# Mutating a nanobody against a Chitinophagaceae 2Fe-2S protein

The target was a 2Fe-2S iron-sulfur cluster binding domain-containing protein from Chitinophagaceae.

Target sequence: MQQKDISITVLIDEDRYELNTYEREYRNVMALIQDNLCPDEFGECGGQGRCCTCLVEVLNKNIELPAPQGNEAATLAKHHVTGPARRLSCHLLIDRKLNNLEIKLCRE

Starting nanobody, numbered sequentially along the chain: EVQLQASGGGLVQAGGSLRLSCAASRSISSLSYHGWYRQAPGKQRELVASIASDDYTVYPDSVKGRFAISRDNAENTVYLQMNSLKPEDTAVYYCNTWDKYLNDFWGQGTQVTVSS

Co-folded model of the target and the binder:
């Protein structure tokens, strides 16, 4: 009965991955990516929002996201990351509003 | 659509102050992020202040303690108070806002020139 009703598409370089999950399986998008894809040099601060190794670019045009706050906002500013679509995936908490999220890992 | 009009730039001596204004074409209380950026010739555009909908503010070390961002929802305007200005602050200053659907809006720049 536990349906995976949240679909998140992850692009890494030229490869496309569709990951299915449900609320409470993973706390945030970084954890989902680490568990399913294990990318090199990803999430090195353990999701504390102090580094940019979990940086992703949101490709959706119509998905609702709150602006970066707290540690995320400070870290993005320190690394000169601008714009509303580049986010730390450790601060993208998984809930139903993220269904159909499409993101690209921002590798150097 | 949101249109942003930045104003308040000008020429000022080092140590002086300026207040920049960014007027929005619709209510800023519905917008999730406001930022001021600057760009000097030959340099990358850099954040100098931002304020989120919950009033969390971010300043880089180069301006911390000298610049203050604020907003006035009744006037649909975001401000940047710049104190203790240095020649290094000379740049075109741009205001920026985002809505909650990741739409990105930029104003035209206003020139700030700090003479020594």
């Amino acid at each position: 009965m536990q349906q995976k009703d949240i679909s998140i598409t992850v692009l890494i370089d030229e490869d496309r991955y569709e990951l299915n999950t449900y609320e409470r399986e993973y706390r945030n998008v970084m954890a989902l990516i680490q568990d399913n894809l294990c990318p090199d040099e990803f999430g090195e601060c353990g999701g504390q929002g102090r580094c940019c190794t979990c940086l992703v670019e949101v490709l959706n045009k119509n998905i609702e996201l709150p602006a970066p706050q707290g540690n995320e906002a400070a870290t993005l500013a320190k690394h000169h990351v601008t714009g509303p679509a580049r986010r730390l995936s450790c601060h993208l908490l998984i809930d139903r509003k993220l269904n159909n999220l499409e993101i690209k890992l921002c590798r150097e | 659509e949101v249109q942003l009009q930045a104003s308040g730039g000008g020429l000022v001596q080092a140590g002086g102050s300026l207040r920049l204004s960014c007027a929005a074409s619709r209510s800023i209380s519905s917008l999730s992020y406001h930022g001021w950026y600057r760009q000097a010739p030959g340099k990358q555009r850099e954040l100098v202040a931002s304020i989120a909908s919950d009033d969390y503010t971010v300043y880089p070390d180069s301006v911390k303690g000298r610049f203050a961002i604020s907003r006035d929802n009744a006037e649909n305007t975001v401000y940047l108070q710049m104190n203790s200005l240095k020649p290094e602050d000379t740049a075109v200053y741009y205001c920026n806002t985002w809505d909650k659907y990741l739409n990105d809006f930029w104003g035209q720049g206003t020139q700030v020139t700090v003479s020594s």

None of these binders was made or tested, so every structure and binding effect here is a prediction.

## Y56N and V58F

With Y56N and V58F in the binder's CDR2, predicted binding appeared enhanced. V58 had reached only target A73, whereas the phenylalanine spread across A73, A74 and A77, a helical face whose small alanines plausibly leave room for a ring. N56 gave up the tyrosine's hydrogen bond to the target's G70 backbone and rested against Q69.

Elsewhere, binder Y33 and Q44 gained contacts, while K100 lost a backbone hydrogen bond to target L65. Neither mutation could be credited alone, and the pair became the baseline.

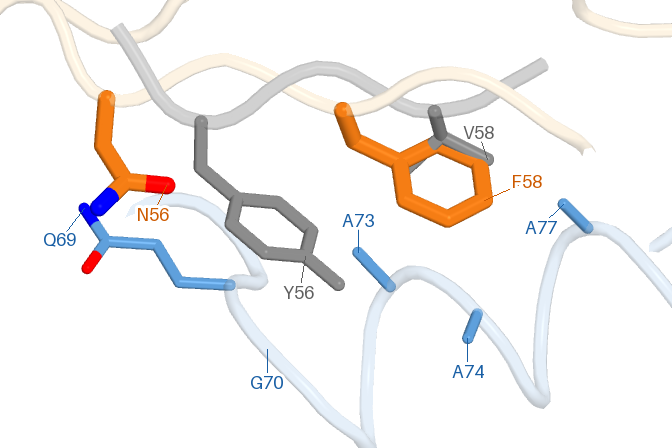
V58F and Y56N beside target Q69, G70, A73, A74 and A77, with old side chains gray, new ones orange and target residues blue. Only one of the repeated predictions is pictured each time, with dashes for its possible hydrogen bonds; a bond that most other predictions lack is treated as absent in the text.

## N103V and D104H

Predicted binding by the N103V/D104H variant trailed the baseline by a wide margin. In the binder's CDR3, D104 had packed against target P84, which N103 only grazed. The variant could not be placed reliably on the target, and such modest contacts did little to explain why.

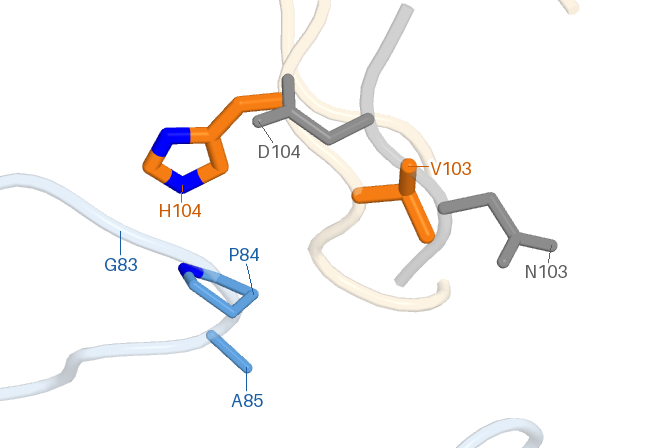
D104H and N103V near target G83, P84 and A85.

## F58S and D104S

Together, F58S and D104S made for a much worse predicted binder. No dependable binding arrangement emerged. Serine probably could not cover the target alanines as F58 had, although the change beside target P84 may also have mattered.

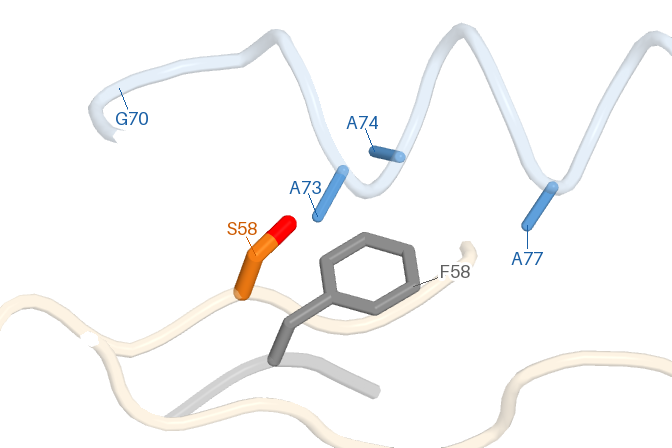
F58S near target G70, A73, A74 and A77.

## W98D and L102F

After W98D and L102F, the binder was expected to bind far more loosely, and its position became uncertain. In CDR3, W98 had covered target A67, P68, G83 and P84, while L102 lay against target V58, I63, L65 and P84. Aspartate put a charge where a large ring had met nonpolar surface, and phenylalanine may have fitted the leucine's space poorly.

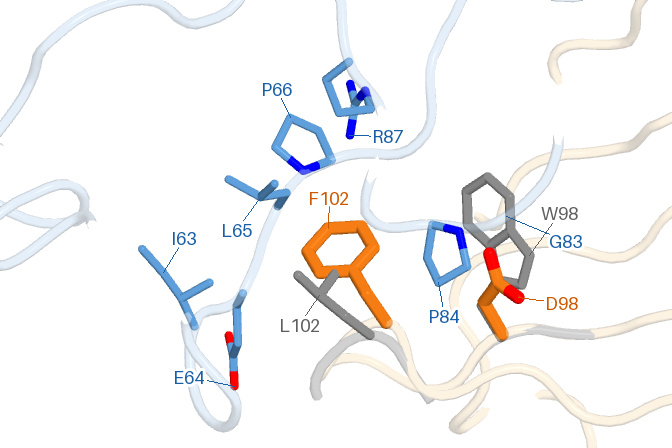
L102F and W98D laid onto the baseline's pose, near target I63 to P66, G83, P84 and R87.

## L102Y and D104R

In the presence of L102Y and D104R, modelled binding appeared greatly diminished. There was no trustworthy complex to inspect. Tyrosine may have crowded the hydrophobic site that held L102, while arginine reversed the binder's charge next to target P84.

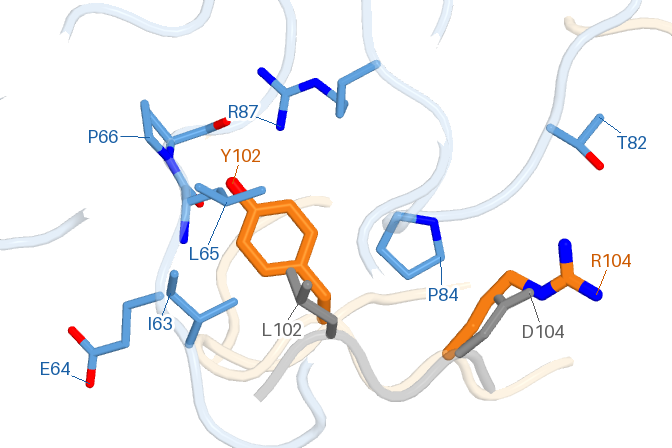
L102Y and D104R laid onto the baseline's pose, near target I63 to P66, T82, P84 and R87.

## S32E and K100T

The S32E/K100T variant fell far behind the baseline in predicted binding. In CDR1, E32 actually did more than the serine, packing on target P66 and A67 and hydrogen bonding to the A67 backbone. In CDR3, however, T100 only brushed target E64, against which the lysine had packed. Binder N56 also left target Q69, and L102 left I63.

Removing a positive charge beside a target glutamate while adding a negative one nearby may have outweighed the new contacts.

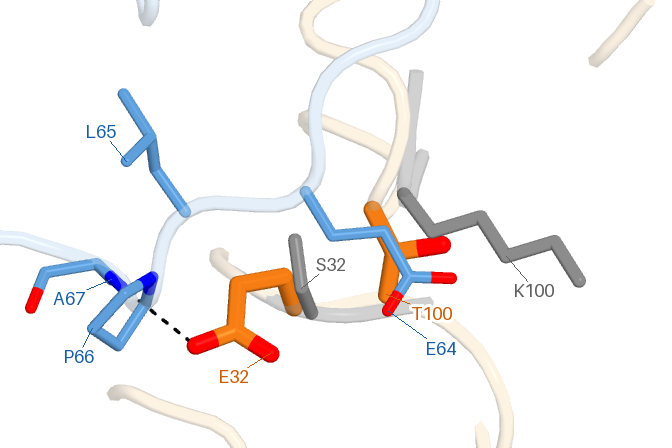
K100T and S32E along target E64, L65, P66 and A67.

## N56Y and K100S

Combining N56Y with K100S gave a far weaker predicted binder, with no clear placement on the target. Tyrosine, replacing the asparagine beside target Q69, had been compatible with the starting complex. That pointed tentatively to K100S, which removed the long, positive side chain next to target E64.

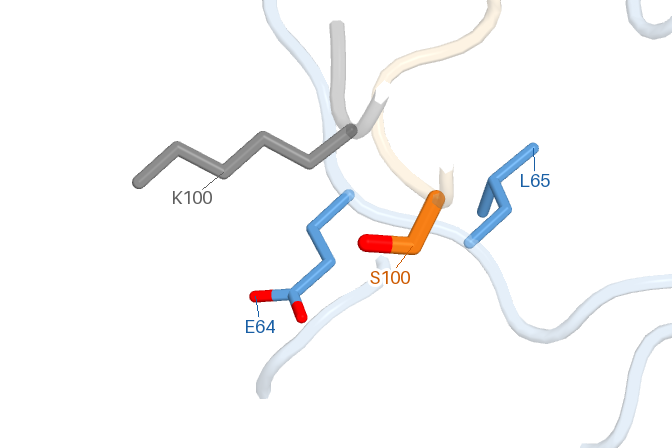
K100S beside target E64 and L65.

## W98F and L102W

With W98F and L102W, the binder was predicted to hold on much more loosely. Its orientation could not be established. Both positions stayed hydrophobic, which suggested that shape mattered too: phenylalanine offered less surface to target P68 and P84, and tryptophan may have been too bulky beside target V58 and L65.

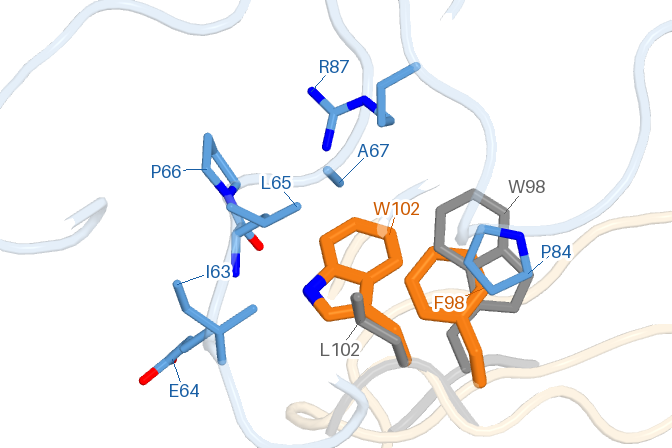
L102W and W98F near target I63 to A67, P84 and R87.

## S32Y and L102I

In the presence of S32Y and L102I, computed binding appeared stronger. Where S32 had only skimmed target A67, the tyrosine lay along L65, P66, A67 and P68 and hydrogen bonded to the L65 backbone. Such a proline-rich stretch offers an aromatic ring good packing. I102 kept the leucine's contacts with target V58 and P84 but exchanged I63 and L65 for N60, K61 and A85.

The whole binder shifted. Its K100 formed a salt bridge with target E64, D54 hydrogen bonded to the target's G70 backbone, and F58 reached target K78. Binder Y33, Y37 and Q44 lost their contacts. Both mutations were carried into the new baseline, their separate shares unknown.

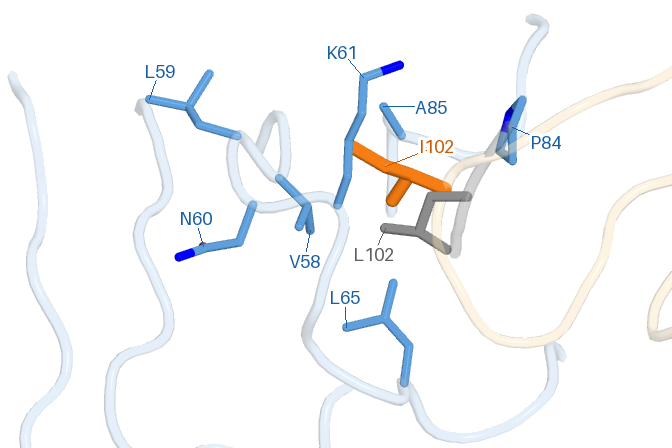
L102I among target V58 to K61, L65, P84 and A85.

## Y32R and Y101L

Predicted binding by the Y32R/Y101L variant lagged far behind the baseline. No convincing complex formed. Binder Y32 had covered target L65 to P68, and Y101 in CDR3 had covered K61 to E64, so the variant probably lost broad ring packing along much of that loop.

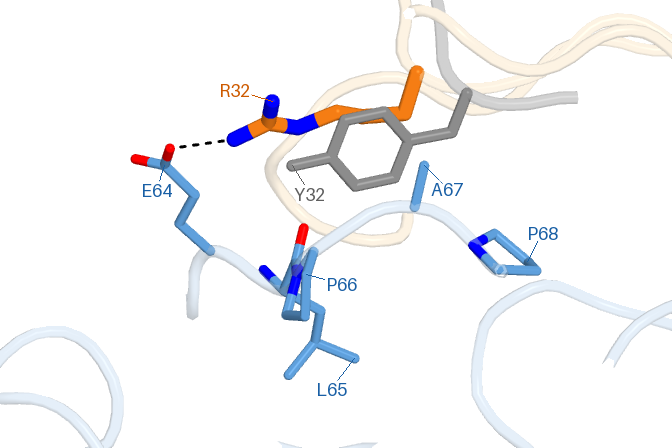
Y32R beside target E64 to P68.

## F58D and D104E

Against the target, F58D and D104E made for a much poorer predicted binder, whose position was unresolved. F58 had rested on target A74, A77 and K78, and a short, charged aspartate seemed ill suited to the alanines, even with a lysine nearby. D104E kept the charge beside target P84, but its extra length could not be ruled out as a cause.

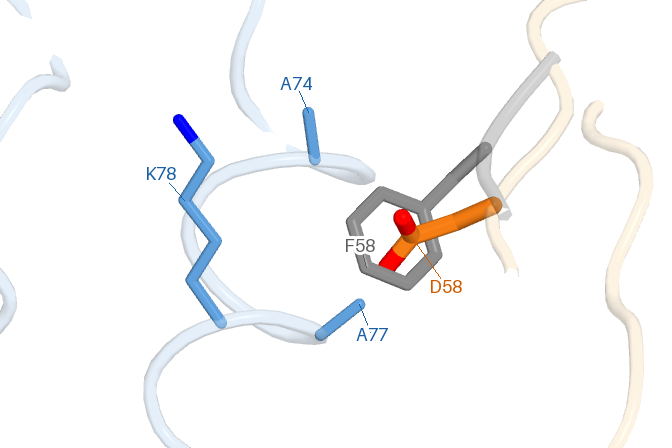
F58D facing target A74, A77 and K78.

## W98V and I102Y

After W98V and I102Y, binding was expected to be far looser. Again there was no reliable placement. Valine was probably too small to span target P68, G83 and P84 as the tryptophan had, and tyrosine may have overfilled the space between target V58 and A85. Every ring tried at binder position 102 had come with a large predicted loss, though always alongside another mutation.

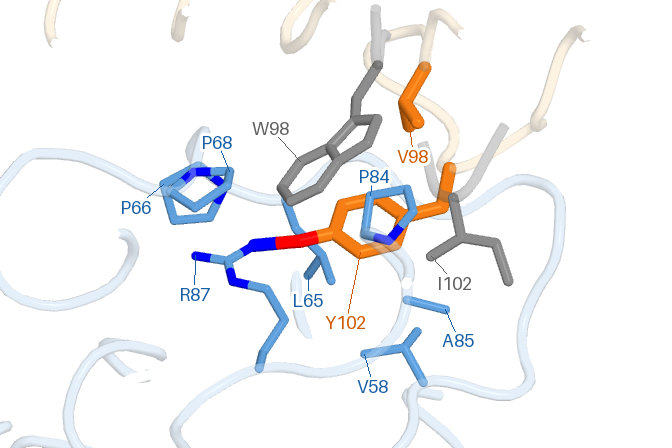
I102Y and W98V near target V58, L65, P66, P68, P84, A85 and R87.

## A52I and S53I

With A52I and S53I in CDR2, predicted binding appeared improved. A52 had scarcely reached target P68, but the longer isoleucine packed against P68 and Q69, plausibly filling a gap. I53 stayed at the fringe of target A67 and P68, like the serine before it. The contacts pointed to position 52, although it was not changed alone, and both isoleucines joined the baseline.

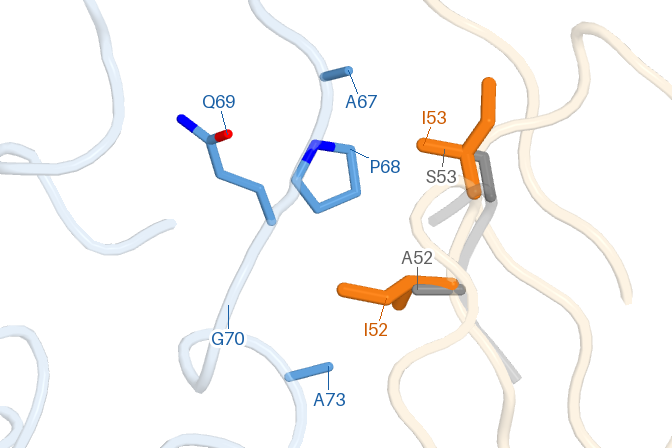
A52I and S53I near target A67 to G70 and A73.

## I52A and I102G

The I52A/I102G variant fell well short of the baseline, with a large drop in predicted binding. Alanine kept no steady contact where I52 had met target P68 and Q69. Glycine made a backbone hydrogen bond to target K61 but gave up the isoleucine's packing, and binder N56 and W98 lost target G70 and G83, respectively. One hydrogen bond apparently could not replace so much nonpolar contact.

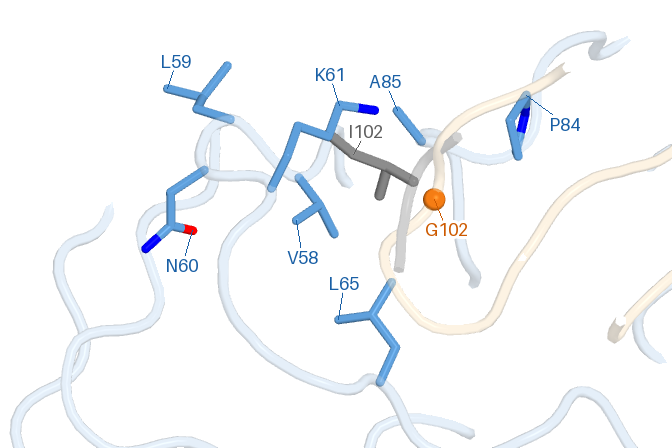
I102G near target V58 to K61, L65, P84 and A85.

## N56Y and I102G

Pairing N56Y with I102G produced a far worse predicted binder. Y56 kept the asparagine's contact with target G70 and added A74, but G102 made only glancing contact around the site isoleucine had filled. Binder D54 also lost target Q69 and its hydrogen bond to G70. Since I52 was intact this time, the repeated loss strengthened the suspicion that position 102 needed a side chain.

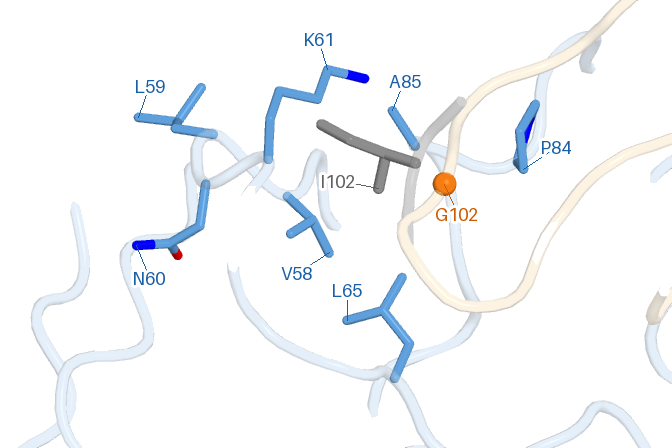
I102G beside target V58 to K61, L65, P84 and A85.

## D54L and F58I

After D54L and F58I, the binder was expected to grip much less tightly. L54 still touched target Q69, but its side chain could not make the aspartate's hydrogen bond to the G70 backbone. I58 met target A73 and A77, leaving A74 and K78 behind. Binder I52 slid from target Q69 to A73, and N56 lost G70. Extra hydrophobicity in CDR2 seemed a poor substitute for a polar link and a broad ring.

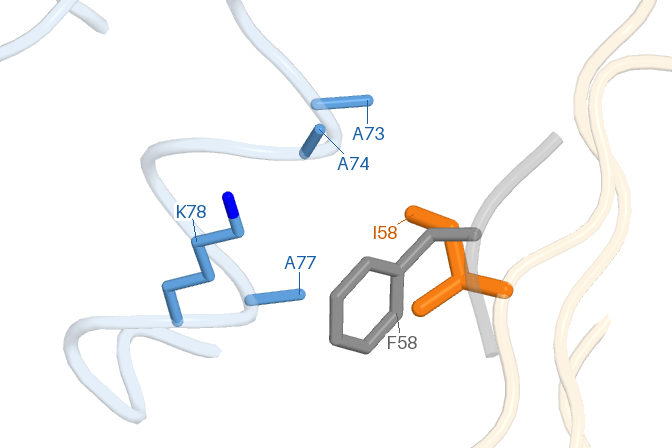
F58I against target A73, A74, A77 and K78.

## I52F and I53P

In the presence of I52F and I53P, modelled binding appeared sharply reduced. F52 kept target P68 but traded Q69 for A73, while P53 remained as peripheral as the isoleucine. Binder N56 lost target G70, and N103 gained a hydrogen bond to target K61. These small changes did not readily explain the drop, though the ring or the rigid proline may have distorted CDR2.

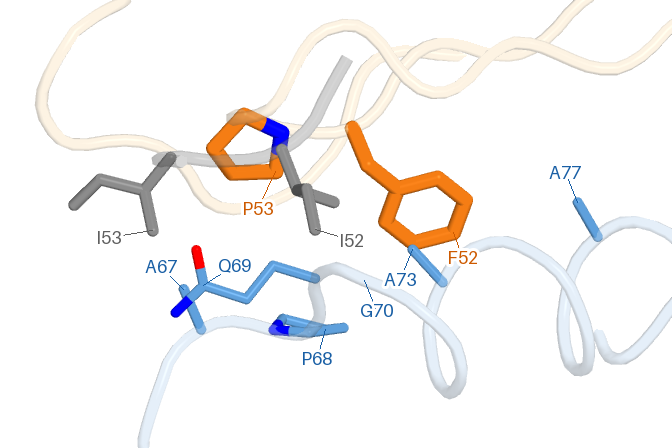
I52F and I53P near target A67 to G70, A73 and A77.

## Y32K and I102N

Predicted binding by the Y32K/I102N variant trailed far behind the baseline. K32 preserved the hydrogen bond to the target's L65 backbone but none of the tyrosine's packing. N102 hydrogen bonded to the target's I63 backbone and kept only P84 among the isoleucine's partners. Binder D54 lost target Q69 and G70, and I52 lost P68, while Y37, I52 and F58 picked up other contacts. Hydrogen bonds again seemed unable to make up for lost packing.

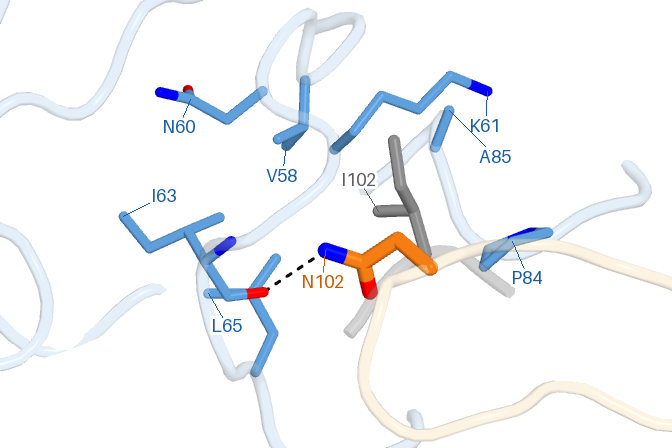
I102N among target V58, N60, K61, I63, L65, P84 and A85.

## I52Y and D54E

Against the target, I52Y and D54E made for a worse predicted binder, though by less than the earlier losses. Like phenylalanine, Y52 packed on target P68 and A73 and left Q69. E54 only grazed P68, losing the aspartate's contact with Q69 and hydrogen bond to G70, which suggested that length mattered as well as charge. Binder N56 lost target G70 and F58 lost K78, while N103 gained a hydrogen bond to target K61.

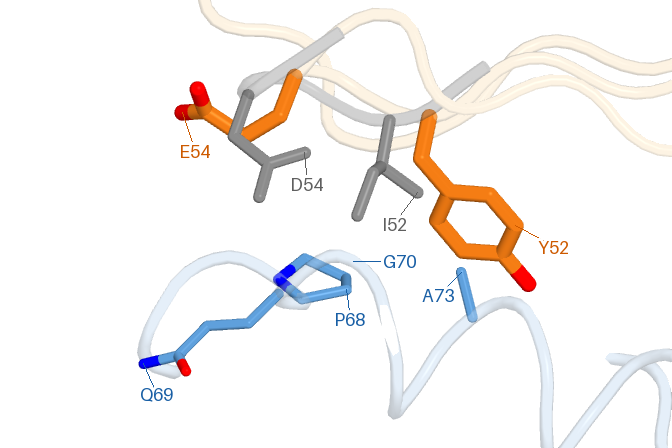
I52Y and D54E near target P68, Q69, G70 and A73.

## The best design

The best design carried S32Y, A52I, S53I, Y56N, V58F and L102I. It was predicted to bind far better than the starting nanobody, and its interface was modelled with confidence.

Final sequence: EVQLQASGGGLVQAGGSLRLSCAASRSISSLYYHGWYRQAPGKQRELVASIIIDDNTFYPDSVKGRFAISRDNAENTVYLQMNSLKPEDTAVYYCNTWDKYINDFWGQGTQVTVSS

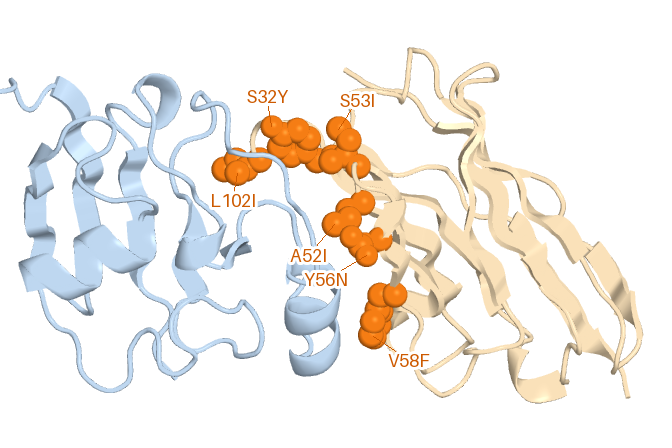
The final complex, with the target pale blue, the binder pale orange and side chains that differ from the start shown as orange spheres.

## What this target wants

The predictions favored broad packing along the target loop from N60 to G70, the helical face around A74 and A77, and the patch at P84. Because mutations always came in pairs, each preference remained an inference.

Large aromatics were favored at binder positions 32, 58, 98 and 101: tyrosine along target L65 to P68, phenylalanine on the helix, tryptophan over G83 and P84, and tyrosine along K61 to E64. Isoleucine suited position 52, against target P68 and Q69, and position 102, among target V58, P84 and A85. The favored polar links ran from binder K100 to target E64 and from binder D54 to the target's G70 backbone. The evidence for N56 and I53 was thinner, and every variant that replaced D104 fared poorly for reasons that stayed unclear.

The predictions argued against rings at 52 or 102, glycine or asparagine at 102, shrinking the aromatic positions or making them charged, removing the lysine at 100, and trading snug packing for an isolated hydrogen bond.